# Substitutions in a minibinder against a mycothiol-dependent maleylpyruvate isomerase domain protein

The target is mycothiol-dependent maleylpyruvate isomerase metal-binding domain-containing protein.

Target sequence: MTTDVRALFLSTADTAVRLIAHPAVGRAWDGPSALPEFSVRGLAGHLAGQIFALPTVLALDAATSEPISVLDHYLRAKWREPEVPLDDPSKVKARDSGESHAADGQDALVRRAGDAVRDLADALTREAADRVVPIPWAGTTLTLDGFITTRLLELVVHCDDLAVSVGIDTPELDPDAVAVVLDVLLKLSVDRHGPMSVLRALSRAERAPAHISAL

Starting binder sequence: GFDFEDLTDEEKAELFNEFLALLERVTERFIEKAKELTSDEEKERIESRFDTVMDYLMPYVLYLYGDNEEYIEIATEVIEELKERVREVIEALR

Predicted complex (target, then binder):
Amino acid sequence: MTTDVRALFLSTADTAVRLIAHPAVGRAWDGPSALPEFSVRGLAGHLAGQIFALPTVLALDAATSEPISVLDHYLRAKWREPEVPLDDPSKVKARDSGESHAADGQDALVRRAGDAVRDLADALTREAADRVVPIPWAGTTLTLDGFITTRLLELVVHCDDLAVSVGIDTPELDPDAVAVVLDVLLKLSVDRHGPMSVLRALSRAERAPAHISAL
Amino acid sequence: GFDFEDLTDEEKAELFNEFLALLERVTERFIEKAKELTSDEEKERIESRFDTVMDYLMPYVLYLYGDNEEYIEIATEVIEELKERVREVIEALR
């Protein structure tokens, strides 16, 4: 039984597009989000950007270097301290790209993200199981399905962030998509906090650490 | 590892030129795909997809070159010219 991350991504992306379209998101568009680095529109744009990343990497030159694992991709991004300041280049990039995607308003963003999901539903059926893609903004190379796994993680996490930001229930996400994402987050949490801290947080409330945040 | 801030001005310019060359190769691939399409719906979709790709790549430039107004102005002008080029080719194919 092979997990079909392409199908999980497409269904989760469709849910994300519907979330971005929500009237509560429109009402809060110019206001602050639950994340300090984002306005609501910036967070919506950042969420849609996780969808836009796929047609982008598919459009780039074919990768020839050896792909790294999903875990290694994230661990390279974690060389910085957990409390990275808001003026760090990585935070600025995420904020600026989100605002750029959202610049033409909620309806335009929804249309473009929805179109991208429809295009990907067809395009991904033609991509080989072993397709490799370059990620020039990260300086890494991943398998396509590995890259999709990273985007799925971002979709799941940021759907919750956006829903919280605008005071609505987080939309129902496919349990299999959530399971894939939780597996990655668990491994990242173990790497950051150590296995015993995570074990205690999950099994024994009375000696749990303050947190086990992976990100 | 690679650290952009450790690059010389010459190395940063060379990397920027490689980025522009990448944009041209992506554009050429989209134009070649567009020539294979027969329906107006498919042509509109590929044009929209091109715009999405270009808009996604622009924040990459802002991340690396954001303190240098000249690079940002050049990248902006090039991306808009490439979008116009694709739109014109697709209109000519109708």
């Amino acid at each position: 039984m092979t997990t079909d991350v392409r199908a999980l991504f497409l269904s989760t992306a469709d849910t994300a597009v519907r979330l971005i379209a929500h009237p509560a998101v429109g009402r809060a568009w110019d206001g602050p989000s639950a994340l300090p680095e984002f306005s609501v529109r910036g967070l919506a744009g950042h969420l849609a950007g996780q969808i836009f990343a796929l047609p982008t990497v598919l459009a780039l030159d074919a990768a020839t270097s050896e792909p790294i694992s999903v875990l290694d991709h994230y661990l390279r991004a974690k060389w910085r301290e957990p409390e990275v300041p808001l003026d760090d280049p990585s935070k600025v990039k995420a904020r600026d790209s989100g605002e750029s995607h959202a610049a033409d308003g909620q309806d335009a963003l929804v249309r473009r993200a929805g179109d991208a999901v429809r295009d990907l539903a067809d395009a991904l059926t033609r991509e080989a199981a072993d397709r490799v893609v370059p990620i020039p903004w990260a300086g890494t190379t991943l398998t396509l399905d590995g890259f999709i796994t990273t985007r799925l993680l971002e979709l799941v996490v940021h759907c919750d962030d956006l829903a919280v930001s605008v005071g609505i229930d987080t939309p129902e996400l496919d349990p299999d998509a959530v399971a894939v994402v939780l597996d990655v987050l668990l491994k990242l949490s173990v790497d950051r906090h150590g296995p015993m801290s995570v074990l205690r947080a999950l099994s024994r409330a009375e000696r749990a650490p303050a947190h086990i945040s992976a990100l | 590892g690679f650290d952009f801030e450790d690059l010389t001005d010459e190395e940063k310019a060379e990397l920027f030129n490689e980025f522009l060359a990448l944009l041209e190769r992506v554009t050429e691939r989209f134009i070649e795909k567009a020539k294979e399409l027969t329906s107006d719906e498919e042509k509109e979709r590929i044009e929209s997809r091109f715009d999405t790709v270009m808009d996604y790549l622009m924040p990459y430039v802002l991340y690396l070159y954001g303190d240098n107004e000249e690079y940002i102005e050049i990248a902006t002008e090039v991306i808009e010219e490439l979008k116009e080029r694709v739109r014109e080719v697709i209109e000519a194919l109708r």

All structures and binding outcomes described here are computed, not measured.

(1) The starting binder, the initial reference, receives R49G and D55N. Binder Arg49 rests on target Pro55 and forms a salt bridge with target Asp119, while binder Asp55 pairs with target Arg112. Predicted affinity falls sharply. Neither new residue keeps a steady contact, so the lost charge pairs are a likely cause, and glycine may also destabilize the binder's second helix.

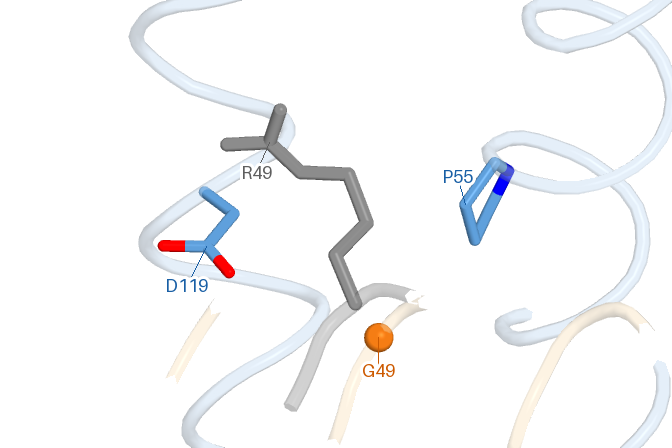
R49G near target Pro55 and Asp119, with the old side chain gray, the new residue orange and target residues blue. In every panel, a dashed line is a polar contact in that particular model; a bond that most other predictions lack is treated as absent in the text.

(2) This mutant carries R29Q, D51L and Y63G. Binder Arg29 hydrogen-bonds to the backbone of target Ala59 and pairs with target Asp61; binder Asp51 grazes target Arg112, and binder Tyr63 lies against target Pro89 and Lys93. The modelled grip is much looser. Gln29 and Gly63 only brush the target and Leu51 has no steady partner, suggesting that polar anchoring and packing both suffer.

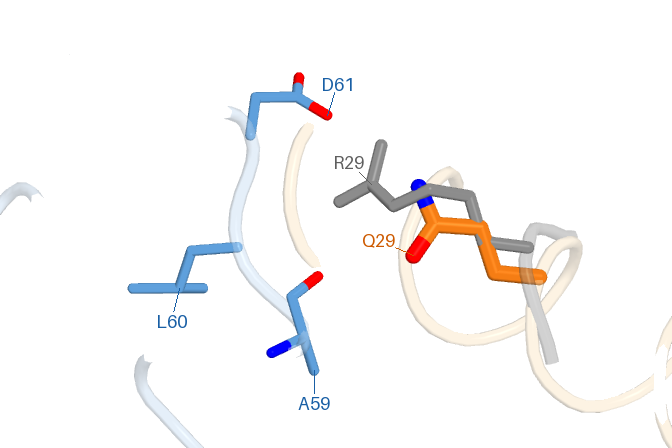
R29Q near target Ala59, Leu60 and Asp61.

(3) R25M replaces a salt-bridge partner of target Asp61, and Y56M replaces a ring seated among target Gly49, Phe52, Ala53, Thr56 and Trp137. The mutant is expected to bind far less avidly than the reference. No reliable bound arrangement emerges, so the missing charge, the missing ring or both could be responsible.

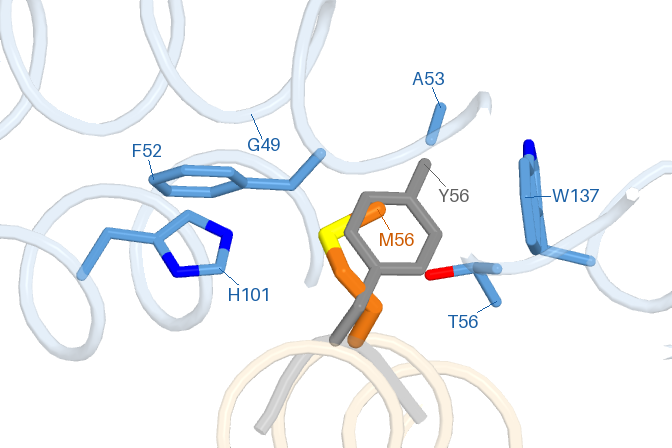
Y56M among target Phe52, Thr56 and Trp137.

(4) T52I and Y63F alter binder Thr52, which touches target Phe52, and binder Tyr63, which touches target Pro89 and Lys93. Afterwards, computed affinity is higher, and this mutant becomes the reference. Both new residues keep those partners, and Phe63 adds target Ser90. More hydrophobic side chains plausibly suit the target's aromatic ring, proline ring and lysine stem, although neither substitution can be credited separately.

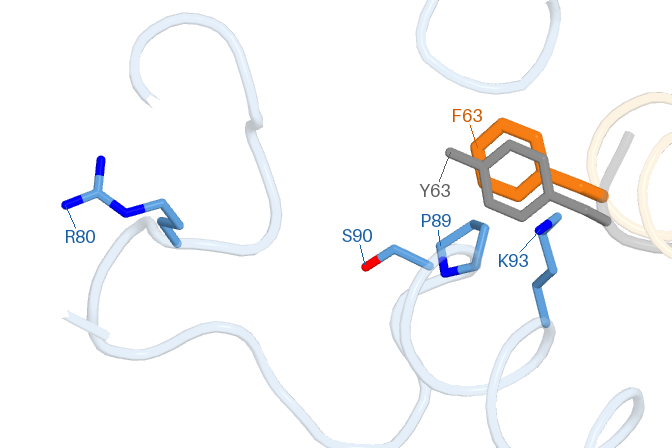
Y63F near target Pro89, Ser90 and Lys93.

(5) F30W, R45Y and Y56W come together. Binder Phe30 touches target Ala59, binder Arg45 skims target Asp119 and Asp122, and binder Tyr56 occupies the patch around target Thr56. Predicted binding goes down steeply. The mutant cannot be placed reliably; tryptophan may be too bulky at one or both sites.

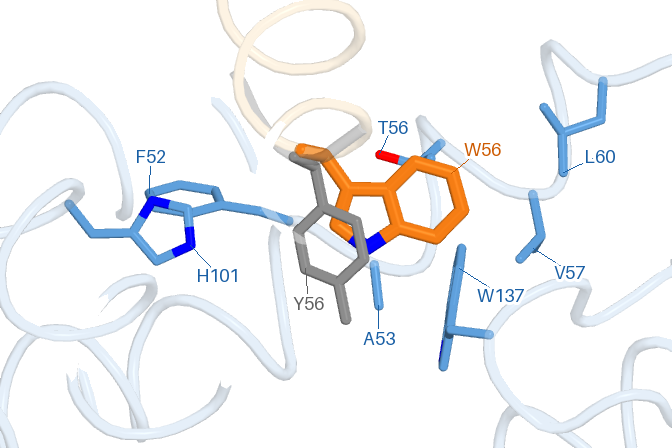
Y56W, overlaid on the reference pose, among target Phe52, Thr56 and Trp137.

(6) R49N, I52V and Y56L change binder Arg49, paired with target Asp119, and binder Ile52 and Tyr56, both against target Phe52. Computed affinity falls far below that of the reference. With no dependable complex to inspect, losing the salt bridge and the flat aromatic surface remains a tentative explanation.

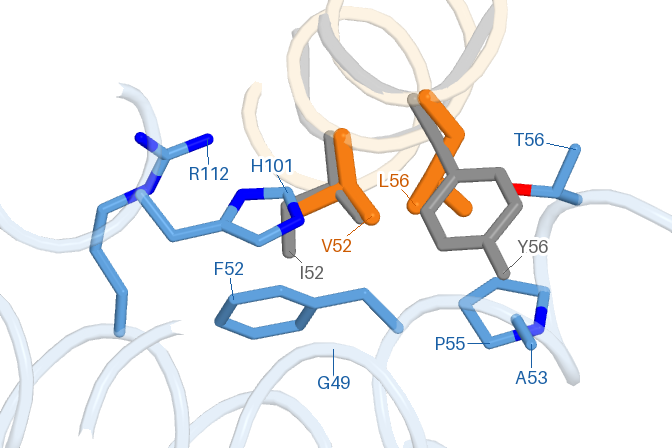
Y56L and I52V, overlaid on the reference pose, near target Phe52, Pro55 and Thr56.

(7) R29Y, I52A and D55H replace the binder's contacts with target Ala59 and Asp61, target Phe52, and target Arg112, respectively. The predicted grip is far looser than before. The binding geometry is uncertain, but removing salt bridges from both helices while shrinking a hydrophobic side chain probably leaves too little support.

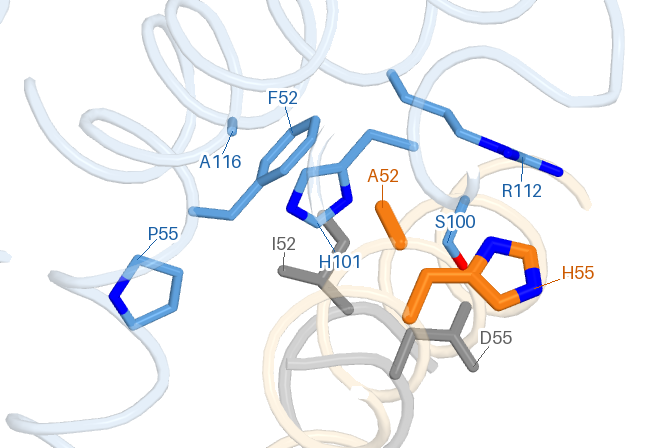
I52A and D55H near target Phe52, Arg112 and Ala116.

(8) This mutant combines L22Y, D55N and P59A. Binder Leu22 touches target Leu60, binder Asp55 pairs with target Arg112, and binder Pro59 meets target Lys93 and Ser97. It is expected to bind much less avidly. The binder shifts: Tyr22 adds target Pro136, residue 59 makes a backbone hydrogen bond to target Ser97, and the amino terminus engages target Trp137 to Gly139. These gains apparently fail to offset the broken salt bridge and packing lost by binder Phe30, Arg49 and Phe63.

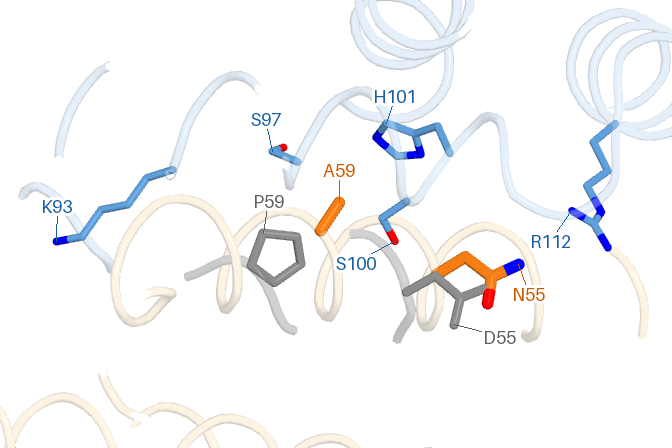
P59A and D55N near target Ser97, His101 and Arg112.

(9) F4Y, L22Q and L64N affect binder Leu22, against target Leu60, and binder Phe4 and Leu64, which lack steady target contacts. Predicted affinity is higher, and this mutant becomes the reference, retaining T52I and Y63F. Gln22 still meets target Leu60, but also touches target Asp61 and hydrogen-bonds to its backbone; binder Val26 gains contact with target Leu60. An amide suits this loop's available backbone and may explain the gain, although binder Tyr4 and Asn64, still without steady partners, could act indirectly.

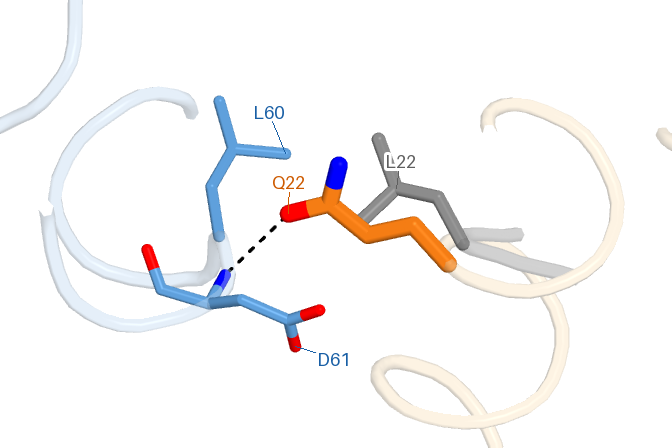
L22Q near target Leu60 and Asp61.

(10) The substitutions are R29F, R45Q and N64D. Binder Arg29 holds target Ala59 and Asp61, binder Arg45 grazes target Asp119 and Asp122, and binder Asn64 has no steady partner. Modelled binding goes down markedly. No trustworthy pose results. Position 29 is the likeliest cause, since phenylalanine supplies neither arginine's hydrogen bond nor its charge.

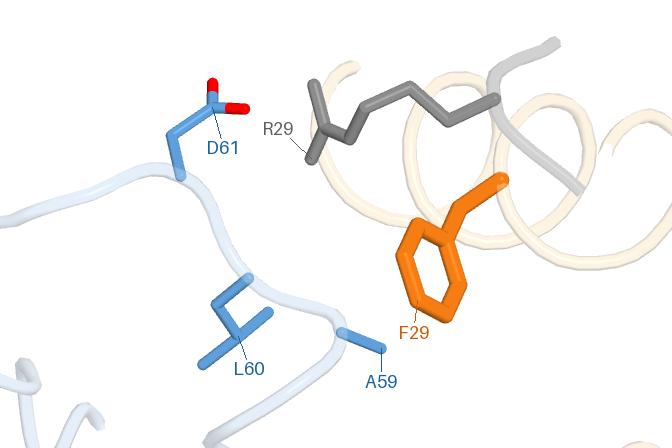
R29F near target Ala59, Leu60 and Asp61.

(11) Y56F, P59N and F63M alter the binder's contacts with the target's Thr56 patch, Ser97 and Lys93, respectively. Predicted affinity stays roughly level, and the reference is retained. Phe56 keeps every partner except target Gly49, suggesting that the hydroxyl is dispensable. Asn59 hydrogen-bonds to target Ser97 and Ser100, and Met63 lies against target Lys93 and Ser97, without evident net benefit.

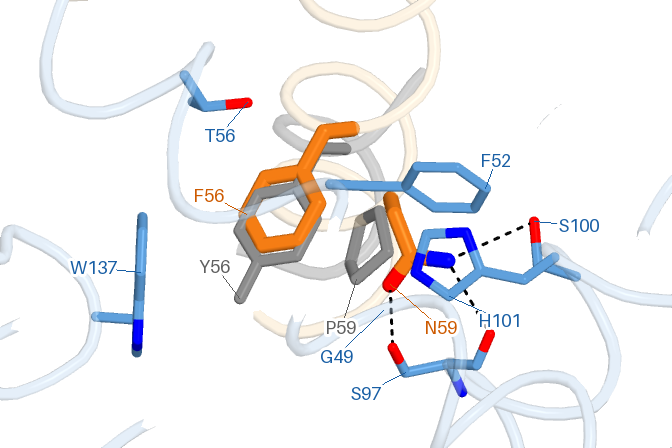
Y56F and P59N near target Phe52, Ser97, Ser100 and Trp137.

(12) R45Q, I52V and Y56F change binder Arg45, which skims target Asp119 and Asp122; binder Ile52, against target Phe52 and Ala116; and binder Tyr56, in the target's Thr56 patch. The computed grip is about as tight as before, so the reference stands. Val52 keeps target Phe52, Phe56 preserves most ring contacts, and Gln45 remains peripheral. These changes appear to spare the packing that matters.

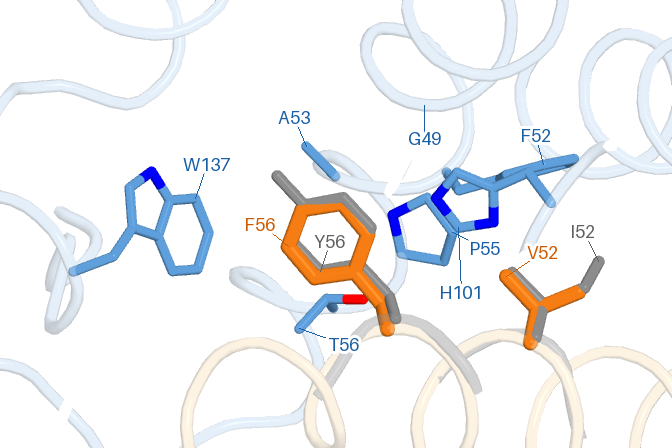
Y56F and I52V near target Phe52, Thr56 and Trp137.

(13) This mutant carries R49L, Y60W and L62A. Binder Arg49 pairs with target Asp119 but lies near the like-charged target Arg126; binder Tyr60 rests on target Pro136 and Trp137, and binder Leu62 has no steady contact. Predicted affinity is lower. Leu49 meets target Pro55, Trp60 keeps only target Pro136, and Ala62 grazes target Lys93. Relief of the repulsion seems insufficient to repay the lost salt bridge and aromatic contact.

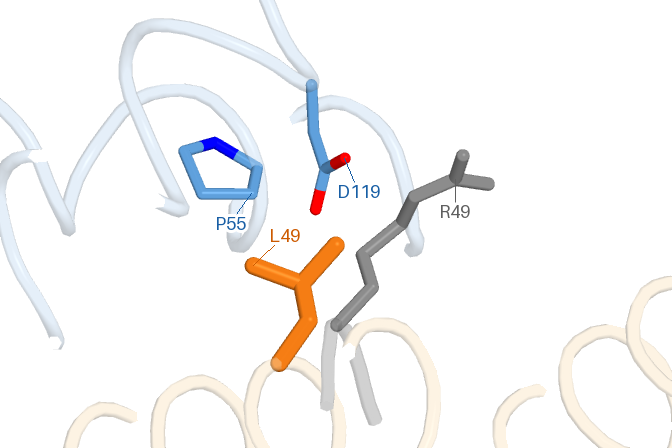
R49L near target Pro55 and Asp119.

(14) I52L, Y56I and Y60Q replace binder side chains that together cover target Phe52, Ala116, the Thr56 patch, Pro136 and Trp137. Computed binding goes down greatly. Leu52 loses target Ala116; Ile56 gains target His101 but loses target Gly49, Ala53 and Trp137; and Gln60 loses target Pro136. Binder Val53 also parts from target Pro55 and Ala59. Without the rings, the helix probably fits this largely nonpolar surface poorly.

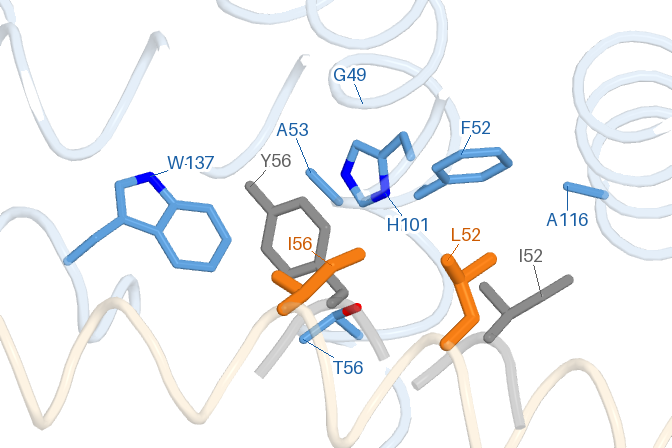
Y56I and I52L near target Phe52, His101, Ala116 and Trp137.

(15) R29L, D51L and F63Y change binder Arg29, bound to target Ala59 and Asp61; binder Asp51, brushing target Arg112; and binder Phe63, against target Lys93. Predicted affinity falls sharply. Leu29 only grazes target Ala59, while Leu51 and Tyr63 make no steady contact. Loss of the arginine's polar bonds is again a plausible cause, possibly compounded by the other substitutions.

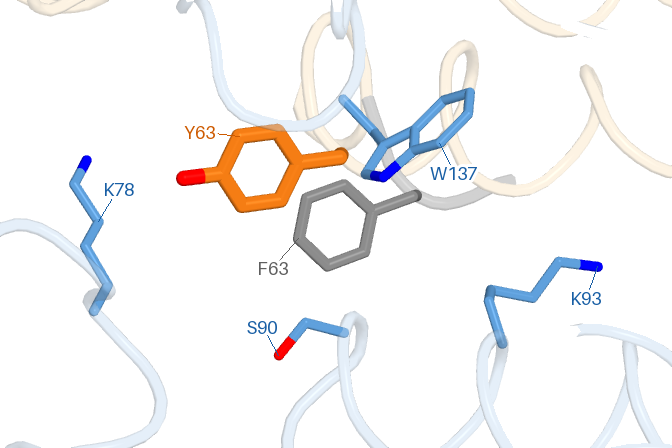
F63Y near target Ser90, Lys93 and Trp137.

(16) R49A, I52H and D55G replace the binder's partners for target Asp119, target Phe52 and Ala116, and target Arg112, respectively. The modelled grip is much looser. No well-defined complex is obtained; presumably the second helix cannot spare both salt bridges while also accepting a more polar residue between them.

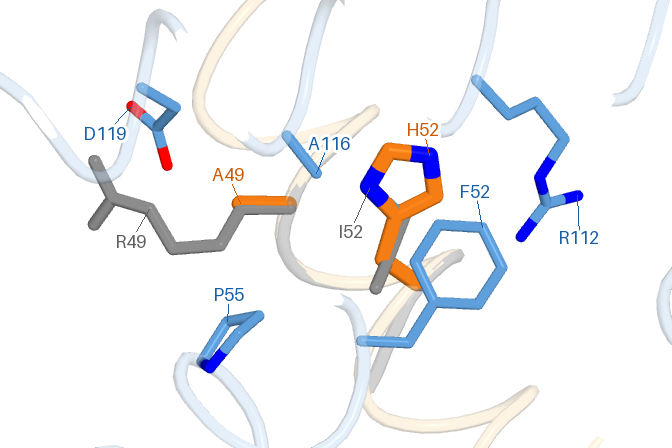
I52H and R49A, overlaid on the reference pose, near target Phe52, Ala116 and Asp119.

The best design is mutant 9, which carries F4Y, L22Q, T52I, Y63F and L64N. It has a confidently modelled interface and is predicted to bind far better than the starting binder.

Final binder sequence: GFDYEDLTDEEKAELFNEFLAQLERVTERFIEKAKELTSDEEKERIESRFDIVMDYLMPYVLFNYGDNEEYIEIATEVIEELKERVREVIEALR

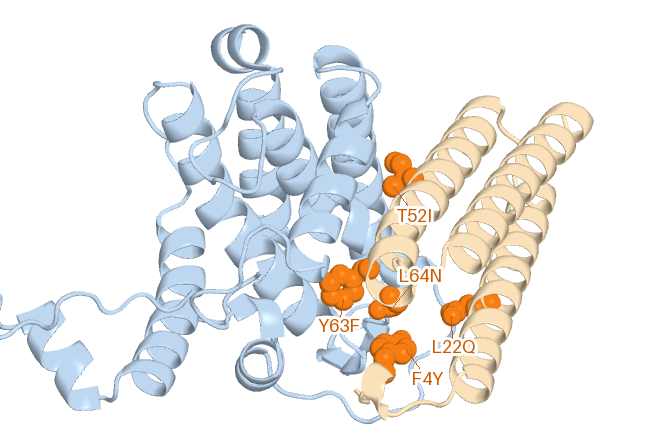
The final complex, with the target pale blue, the binder pale orange and side chains that differ from the start as orange spheres.

The predictions favor a hydrophobic center flanked by polar anchors, although each preference is inferred from combined substitutions. On the binder's first helix, they favor Arg25 and Arg29 beside target Asp61, Gln22 at that residue's backbone, and nonpolar Val26 and Phe30 against target Ala59. On the second, they favor Arg49 and Asp55 opposite target Asp119 and Arg112, isoleucine or valine at position 52, tyrosine or phenylalanine at 56, tyrosine at 60, and phenylalanine or methionine at 63. Binder Gln45 and Asn59 appear tolerated. The predictions disfavor removing the charged anchors, or placing an aliphatic side chain or tryptophan at binder position 56.